The site on this glucose-6-phosphate isomerase from Eubacteriales posed a mixed chemical problem. Acidic side chains lay among leucines, an isoleucine and a few basic residues, while several glycines offered only backbone. A binder had to accommodate charge, nonpolar surface and bare peptide groups together. All structures and binding outcomes here were computed, and none was measured.

Target sequence: MRIVFDDIKESLAPNFKGGEKSFASRAYSDGKNKMMKGRLVPGASIGLHRHEGNCEMIYVLEGSGKMLYDGGEERLSAGDFHYCPEGHEHSFINDGDRDLVFIAVVPAQ

Starting antibody Fv: VH: EVQLLESGGGLVQPGGSLRLSCAASGLTLSDYAMTWVRQAPGKGLEWVSGIRANGDKTYYADSVKGRFTISRDNSKNTLYLQMNSLRAEDTAVYYCAKNRRGGGFLDYWGQGTLVTVSS VL: DIQMTQSPSSLSASVGDRVTITCRSSQGIFSILAWYQQKPEKAPQSLIYAASRLASGVPSRFSGSGSGTDFTLTISNLQPEDFATYYCQQNFKMPSTFGGGTKVEIK

A model of the two together, with the target as the first chain:
């Protein structure tokens, strides 16, 4: 099936998972998998959170950000892929001056 | 019950070497990032080194980079800090600590082992 | 490196008091800050992580607030066991760094 994120209304979640500002997303879910196009404006973040019963895969389309993961840090920019396995915590932070735009998939485990 | 037990501290002359051990029980060490923190007598806490859960990345404070090496042996459930080219300013109590599974925050600490670097 | 400045370096207080300790970072760290308590001759213990989240087993009289560069630890209704030294720590950028500590003493 084809999913057209531009046909899905963007939803804003303030302080998502205890993060800064808002997480903007366009999401499709089939009960097992959540698929979304996400956006963090400069200074916005998804707060630190644990994946239980699922994992998360993130592909960056535009911009760059810092991923806090597994006791360290990773910088992600356009073309980079991040994998957060089940039972791990991560936080995605736009510490730059451009919108951070990414695809995220949250499959059930 | 989670326990972290540091050992291997002692008196050593400047330029010498020591290896600290941190034996873990009540947890599987390879599931967590781990950190060494030190505290000189009468002073505050200083972050020394960290290692990610899968061991693929290590981090060091500038004051110890090139002289200290963090490592672990998953079969022995033990974290190590190899300290070479020791200096008087390395004198401290050395703590090992378990990170949470993200954000680099420390959620459990050992009791520490004293390293004294003196002529 | 990100420098962490704690204020005050020490304070005297009585049981029952409200105590406020501040921590300032040399650059923005979002909310990636922890607080630790250390009693004399003991290892540090986790109090607060992610600026405002209580660690397991920590009494609700402890609270943390702030984001960006300015952070506060508040102890309401100070108890005898709260006389200790408190450290903040940033984990936003490696190497991680601690504040200089705040000693809370009995008046």
């Amino acid at each position: 099936m084809r999913i057209v994120f531009d046909d899905i209304k963007e939803s804003l979640a303030p302080n998502f998972k205890g993060g800064e500002k808002s997480f903007a997303s366009r999401a499709y879910s089939d009960g097992k998998n959540k698929m979304m196009k996400g956006r963090l404006v400069p200074g916005a973040s998804i707060g630190l959170h644990r994946h239980e019963g699922n994992c998360e895969m993130i592909y960056v389309l535009e911009g760059s950000g810092k991923m806090l993961y597994d006791g360290g840090e990773e910088r992600l920019s356009a073309g980079d892929f991040h994998y957060c396995p089940e039972g791990h915590e991560h936080s995605f932070i736009n510490d730059g001056d451009r919108d951070l735009v990414f695809i995220a998939v949250v499959p059930a485990q | 019950e989670v326990q972290l037990l540091e050992s291997g501290g002692g008196l050593v002359q400047p330029g010498g070497s020591l290896r600290l051990s941190c034996a873990a029980s009540g947890l599987t060490l390879s599931d967590y990032a781990m950190t060494w923190v030190r505290q000189a007598p009468g002073k505050g806490l200083e972050w020394v080194s960290g290692i990610r859960a899968n061991g693929d990345k290590t981090y060091y404070a500038d004051s110890v980079k090139g002289r200290f090496t963090i490592s672990r042996d998953n079969s022995k459930n033990t974290l190590y800090l190899q300290m070479n080219s020791l200096r008087a300013e390395d004198t401290a109590v050395y703590y090992c600590a378990k990170n949470r599974r993200g954000g680099g925050f420390l959620d459990y600490w050992g009791q520490g082992t004293l390293v004294t670097v003196s002529s | 490196d990100i420098q962490m400045t704690q204020s005050p370096s020490s304070l005297s207080a009585s049981v029952g008091d409200r105590v406020t300790i501040t921590c300032r970072s040399s650059q923005g760290i979002f909310s990636i800050l922890a607080w630790y308590q250390q009693k004399p001759e003991k290892a540090p213990q986790s109090l607060i992580y992610a600026a405002s989240r209580l660690a397991s087993g920590v009494p609700s009289r402890f609270s943390g607030s702030g984001s960006g560069t300015d952070f506060t630890l508040t102890i309401s209704n100070l108890q005898p066991e709260d006389f200790a030294t408190y450290y903040c720590q940033q984990n936003f950028k490696m190497p991680s760094t601690f504040g200089g500590g705040t000693k809370v003493e009995i008046k």

Numbering runs sequentially along each chain rather than by an antibody scheme. Binder residues are labelled heavy or light, and each step was compared with the parent sequence, the best design up to that point.

## Step 1: heavy R52K, heavy G103V and light F92L

Heavy R52 in CDR-H2 formed a salt bridge with target E74, and heavy G103 in CDR-H3 grazed target L48. Light F92 in CDR-L3 lay against target K66 and I93, with a backbone hydrogen bond to K66. With all three mutated, predicted affinity fell sharply, and the set was dropped. The complex could not be modelled with confidence. Shorter reach, crowding in the loop or lost aromatic surface could each have contributed.

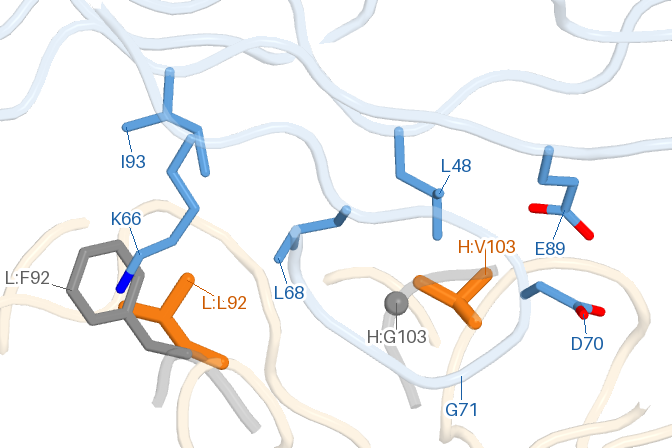
Light F92L and heavy G103V near target L48, K66, G71 and I93, with old side chains gray, new ones orange and target residues blue. In every panel, a dashed line is a polar contact in that particular model; the discussion ignores those that don't recur across predictions.

## Step 2: light I32L

Light I32 in CDR-L1 rested on target L68 and I93. After its mutation to leucine, predicted binding was essentially unchanged, and the parent sequence stayed. Leucine kept L68 but lost I93, and heavy R101 lost its backbone hydrogen bond to target E89. Either aliphatic shape seemed adequate to cover L68.

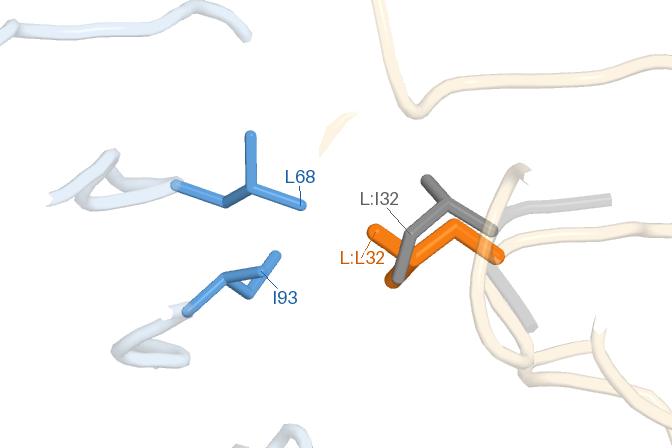
Light I32L beside target L68 and I93.

## Step 3: heavy G104L

Heavy G104 in CDR-H3 made only glancing contact with target G71. Leucine here was computed to be strongly favorable and entered the parent sequence. It packed against target L68, G71 and G72. Heavy A33 also gained contact with target D70, while heavy R52 gained a hydrogen bond to the target Y69 backbone and packing on E74. The side chain may have filled a gap, or replacing a flexible glycine may have steadied the loop.

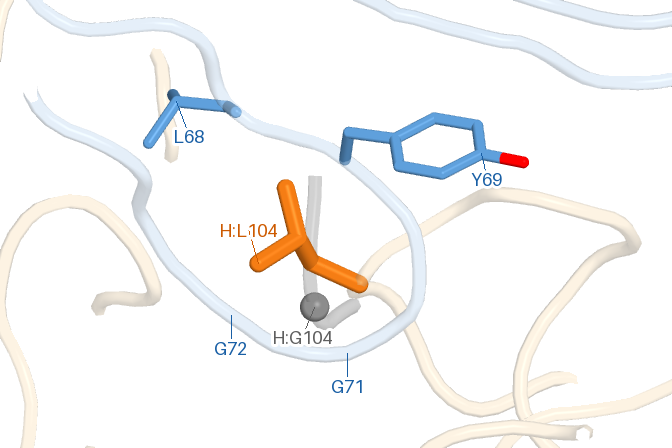
Heavy G104L with target L68, Y69, G71 and G72.

## Step 4: heavy R100H

Heavy R100 in CDR-H3 packed and formed a salt bridge with target E89, although it also sat near the like charge of target R50. Histidine was predicted to be very harmful and was not kept. No reliable binding geometry emerged. Being shorter and mostly neutral, histidine probably could not sustain the salt bridge, whose value appeared to outweigh any repulsion from R50.

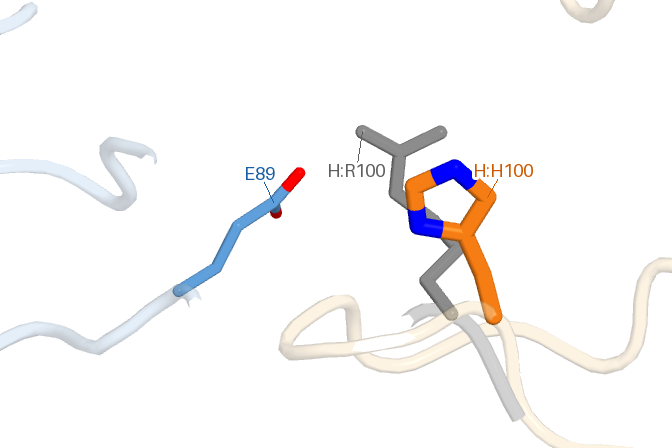
Heavy R100H and target E89.

## Step 5: heavy Y59Q, heavy G102Y and light R53Y

Heavy Y59 in CDR-H2 touched target G72, and heavy G102 in CDR-H3 shared a backbone hydrogen bond with target D70. Light R53 in CDR-L2 lay on target L48 and hydrogen-bonded to the backbones of K17 and L48. Predicted affinity was much lower for the triple mutant, which was set aside.

Heavy Q59 and light Y53 made no lasting contact. Heavy Y102 engaged target G87, H88 and E89 instead of D70, and heavy A33 and R52 lost their packing on D70 too. This suggested a displaced CDR-H3, though no single mutation could be blamed.

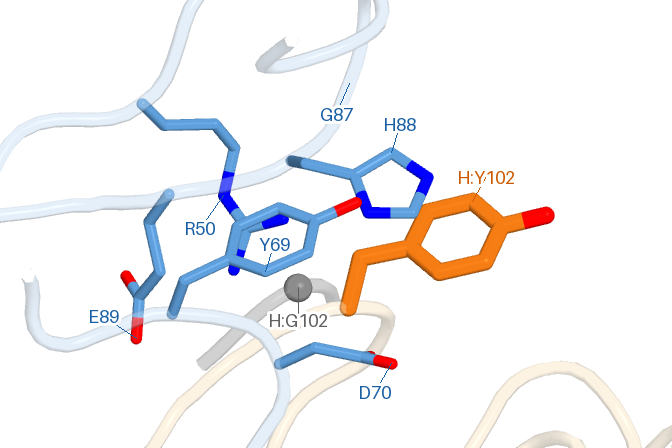
Heavy G102Y among target D70, G87, H88 and E89.

## Step 6: heavy Y59S, heavy R101K and light F30H

Heavy Y59 still touched target G72. Heavy R101 in CDR-H3 lay against target G87 and H88, backbone-bonded to E89, while light F30 in CDR-L1 covered target E20, G43, S45 and I93. Predicted binding was improved, and all three mutations were carried forward.

Heavy S59 had no stable contact, and heavy K101 reproduced the arginine's interactions. Light H30 stayed on E20 and added a hydrogen bond to S45, while heavy R52 lost its bond to target Y69. A polar ring plausibly suited the glutamate and serine, but its contribution was not isolated.

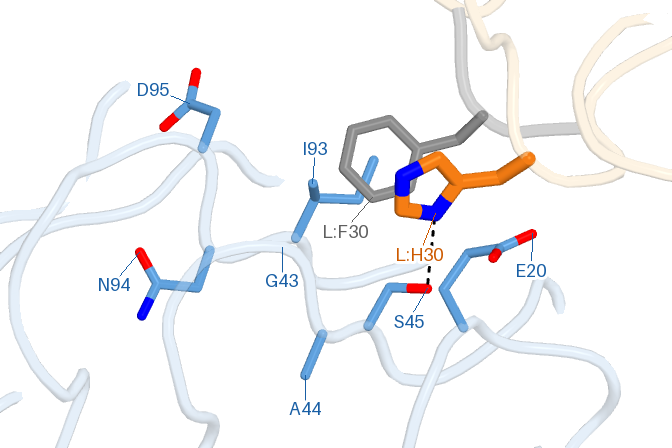
Light F30H near target E20, G43, S45 and I93.

## Step 7: heavy A33G

Heavy A33 in CDR-H1 sat against target D70. When its methyl group was removed, predicted affinity fell steeply, so alanine stayed. Glycine made no persistent contact. Despite new hydrogen bonds elsewhere, heavy R100 lost its packing on target E89, and heavy K101 lost its hold on H88 and E89. The methyl may have helped seat the neighboring CDR-H3.

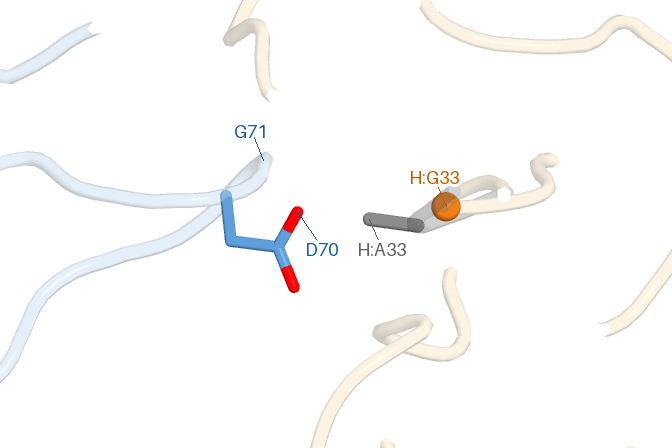
Heavy A33G beside target D70 and G71.

## Step 8: heavy G102Q, light H30R and light F92H

Heavy G102 was backbone-bonded to target D70, light H30 engaged target E20 and S45, and light F92 covered target K66 and I93. The combination was computed to be highly unfavorable and was discarded. The model gave no dependable pose, leaving the cause open. Like step 5, it put a side chain at heavy 102, where there may have been little room.

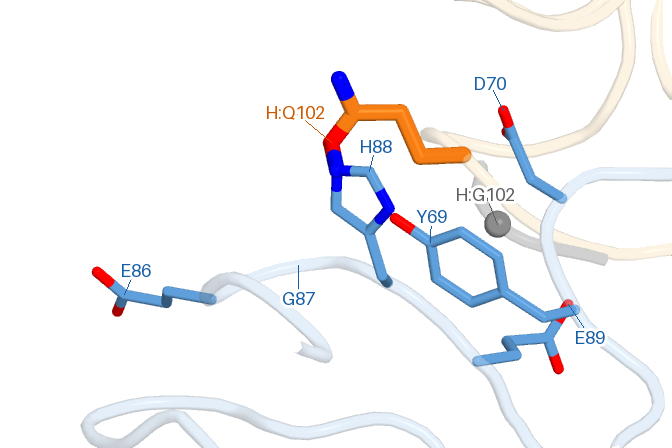
Heavy G102Q near target D70, G87, H88 and E89.

## Step 9: light S31F

Light S31 in CDR-L1 only brushed target G18. With phenylalanine there, predicted binding was greatly reduced, and serine was retained. The ring reached target G18, G47 and L48, but heavy R100 lost its salt bridge to target E89 and heavy A33 left D70. The added bulk apparently shifted the antibody, trading heavy-chain anchors for local packing.

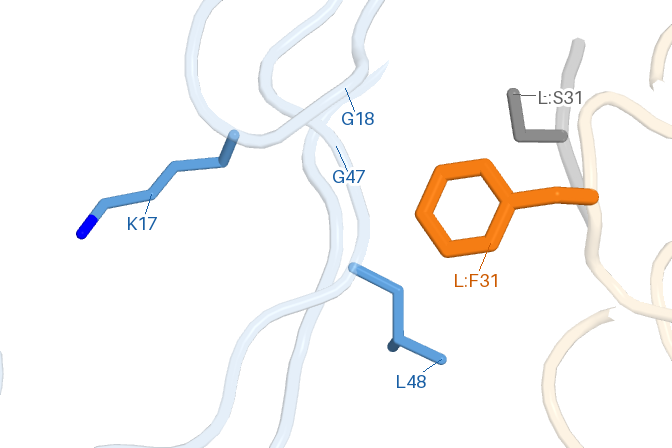
Light S31F with target K17, G18, G47 and L48.

## Step 10: heavy R52N

Heavy R52 packed against target D70 and E74 and formed a salt bridge with E74. Predicted affinity was lower with asparagine, and the parent sequence stood. Heavy N52 scarcely reached D70, and light A50 lost contact with target L48. This acidic stretch seemed to call for length and positive charge, although the lysine in step 1 had offered both and was never tested alone.

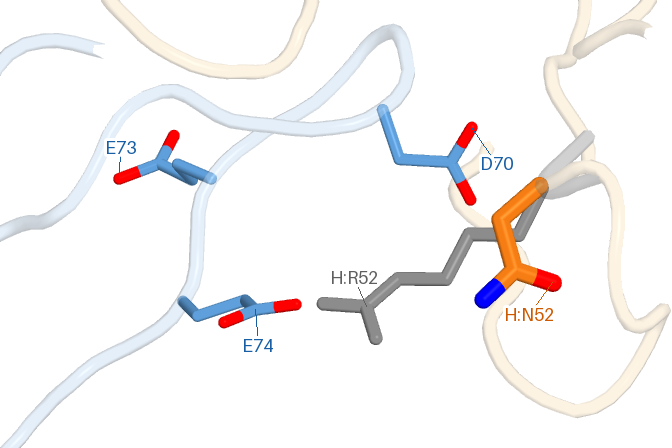
Heavy R52N facing target D70, E73 and E74.

## Step 11: heavy L104S

Heavy L104 lay across target L68, G71 and G72. Serine was predicted to be harmless but brought no clear gain, so leucine remained. Heavy S104 touched only G71, and light A50 again lost target L48. Leucine's wider packing was therefore dispensable in this background. The gain in step 3 may have owed more to replacing glycine than to burying nonpolar surface.

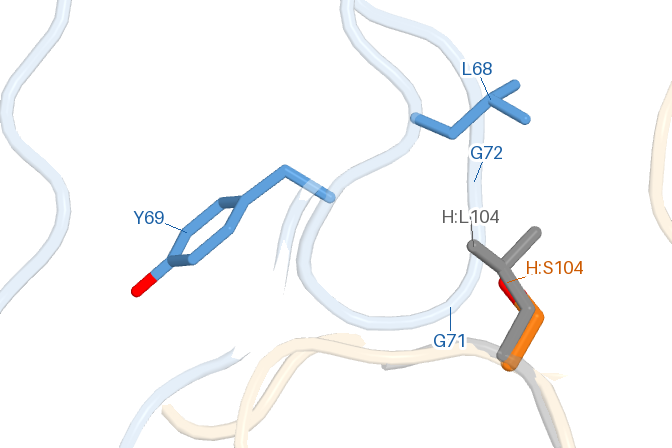
Heavy L104S with target L68, G71 and G72.

## Step 12: heavy K57P

Heavy K57 in CDR-H2 had no consistent contact with the target. Predicted affinity rose with proline, which joined the parent sequence. Proline made no steady contact either, but heavy R52 gained hydrogen bonds to the backbones of target Y69, D70 and E73. The benefit was probably indirect, with a stiffer loop positioning the arginine.

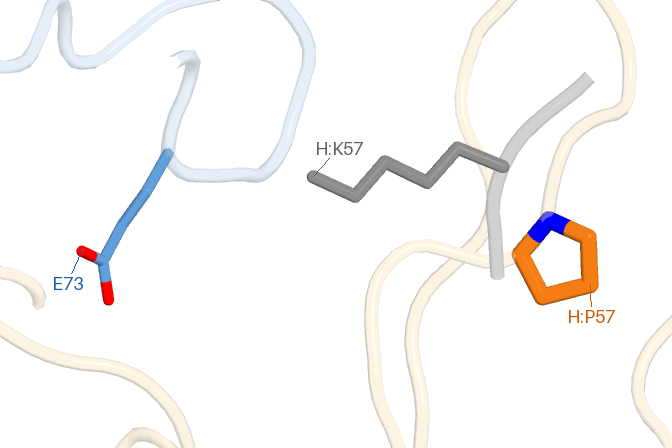
Heavy K57P and target E73.

## Step 13: heavy K101R, heavy L104F and light M94R

Heavy K101 engaged target G87, H88 and E89, and heavy L104 covered target L68, G71 and G72. Light M94 in CDR-L3 packed and made a backbone hydrogen bond with target E73. Together the mutations were computed to be unfavorable and were not adopted.

Heavy R101 lost G87, while heavy F104 left G72 and spread to target L48, H90 and S91. Light R94 bonded to the G71 backbone rather than pairing with E73. Heavy T58 lost G71 and G72, so the larger side chains may jointly have pushed CDR-H2 away.

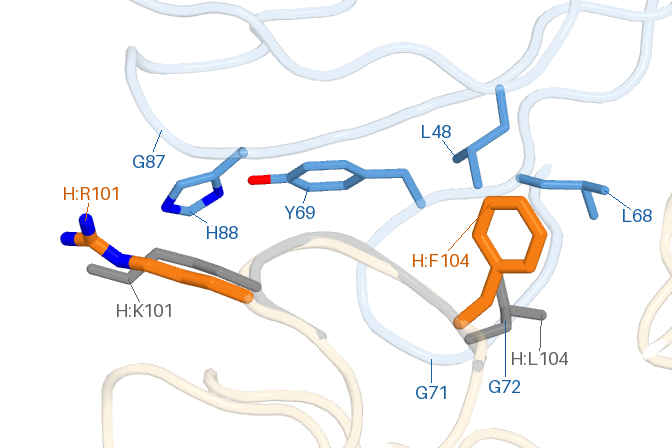
Heavy L104F and K101R near target L48, L68, G71, G87 and H88.

## Step 14: light F92G

Light F92 packed on target K66 and I93 and hydrogen-bonded to K66 through its backbone. Predicted affinity was far lower with glycine, so phenylalanine was kept. The hydrogen bond survived, but the packing vanished, and light Y49 lost target L48. The ring's cover over isoleucine and the aliphatic part of lysine was likely what mattered, consistent with the combinations that replaced it in steps 1 and 8.

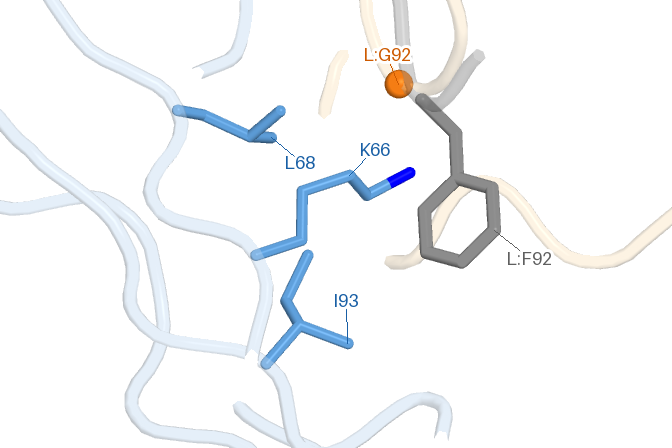
Light F92G beside target K66, L68 and I93.

## Step 15: heavy A53G, heavy K101R and light H30F

Heavy A53 in CDR-H2 made a backbone hydrogen bond to target D70. Heavy K101 held target G87, H88 and E89, and light H30 engaged target E20 and S45. Predicted binding was markedly reduced, and the parent sequence was left as it was.

Heavy G53 kept its bond, while light F30 regained target I93 but lost the hydrogen bond to S45. Heavy R101 traded its contacts for a backbone bond to target R50, and heavy G102 switched from D70 to E89. CDR-H3 appeared to have slipped, though the two reversions could not be separated from the new glycine.

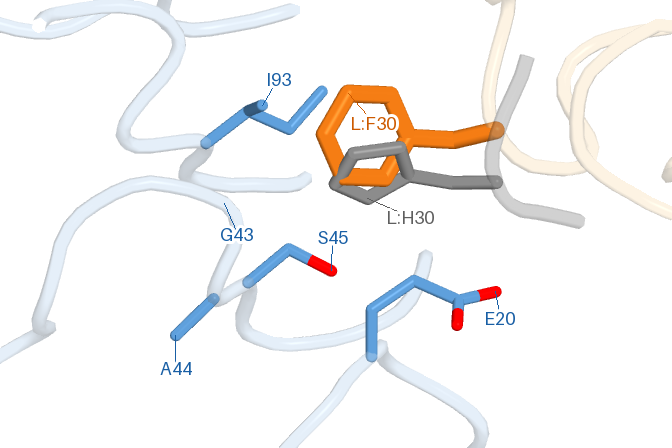
Light H30F near target E20, G43, S45 and I93.

## The resulting design

The best design came from step 12 and carried heavy K57P, Y59S, R101K and G104L with light F30H. Its predicted affinity was far higher than at the start, and its interface was modelled with confidence.

Final sequence: VH: EVQLLESGGGLVQPGGSLRLSCAASGLTLSDYAMTWVRQAPGKGLEWVSGIRANGDPTSYADSVKGRFTISRDNSKNTLYLQMNSLRAEDTAVYYCAKNRKGGLFLDYWGQGTLVTVSS VL: DIQMTQSPSSLSASVGDRVTITCRSSQGIHSILAWYQQKPEKAPQSLIYAASRLASGVPSRFSGSGSGTDFTLTISNLQPEDFATYYCQQNFKMPSTFGGGTKVEIK

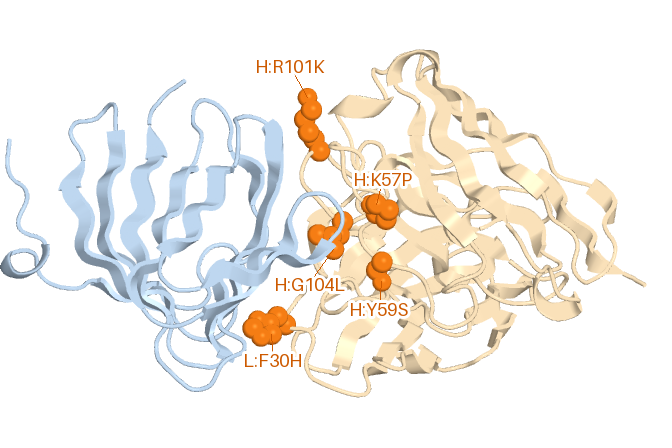
The final complex, with the target pale blue, the binder pale orange and side chains that differ from the start as orange spheres.

## What this target wants

The predictions favored long, basic side chains facing the target's glutamates: arginine at heavy 100 for E89 and at heavy 52 for E74. Along target Y69 to E73, they favored a close fit to the backbone, with alanine at heavy 33, proline supporting from heavy 57, and either leucine or serine rather than glycine at heavy 104. Glycines at heavy 102 and 103 bonded to this stretch and were replaced only in unfavorable combinations.

On the light chain, they favored phenylalanine at 92 over target K66 and I93, an aliphatic residue at 32 against L68, and a small residue at 31. Light H30 and heavy K101 were supported only as part of a set.

The changes to avoid were shortening either arginine, stripping the side chain from heavy 33 or light 92, and adding bulk at light 31. New contacts were a poor guide to predicted affinity when they came at the cost of the existing hold on target D70 and E89.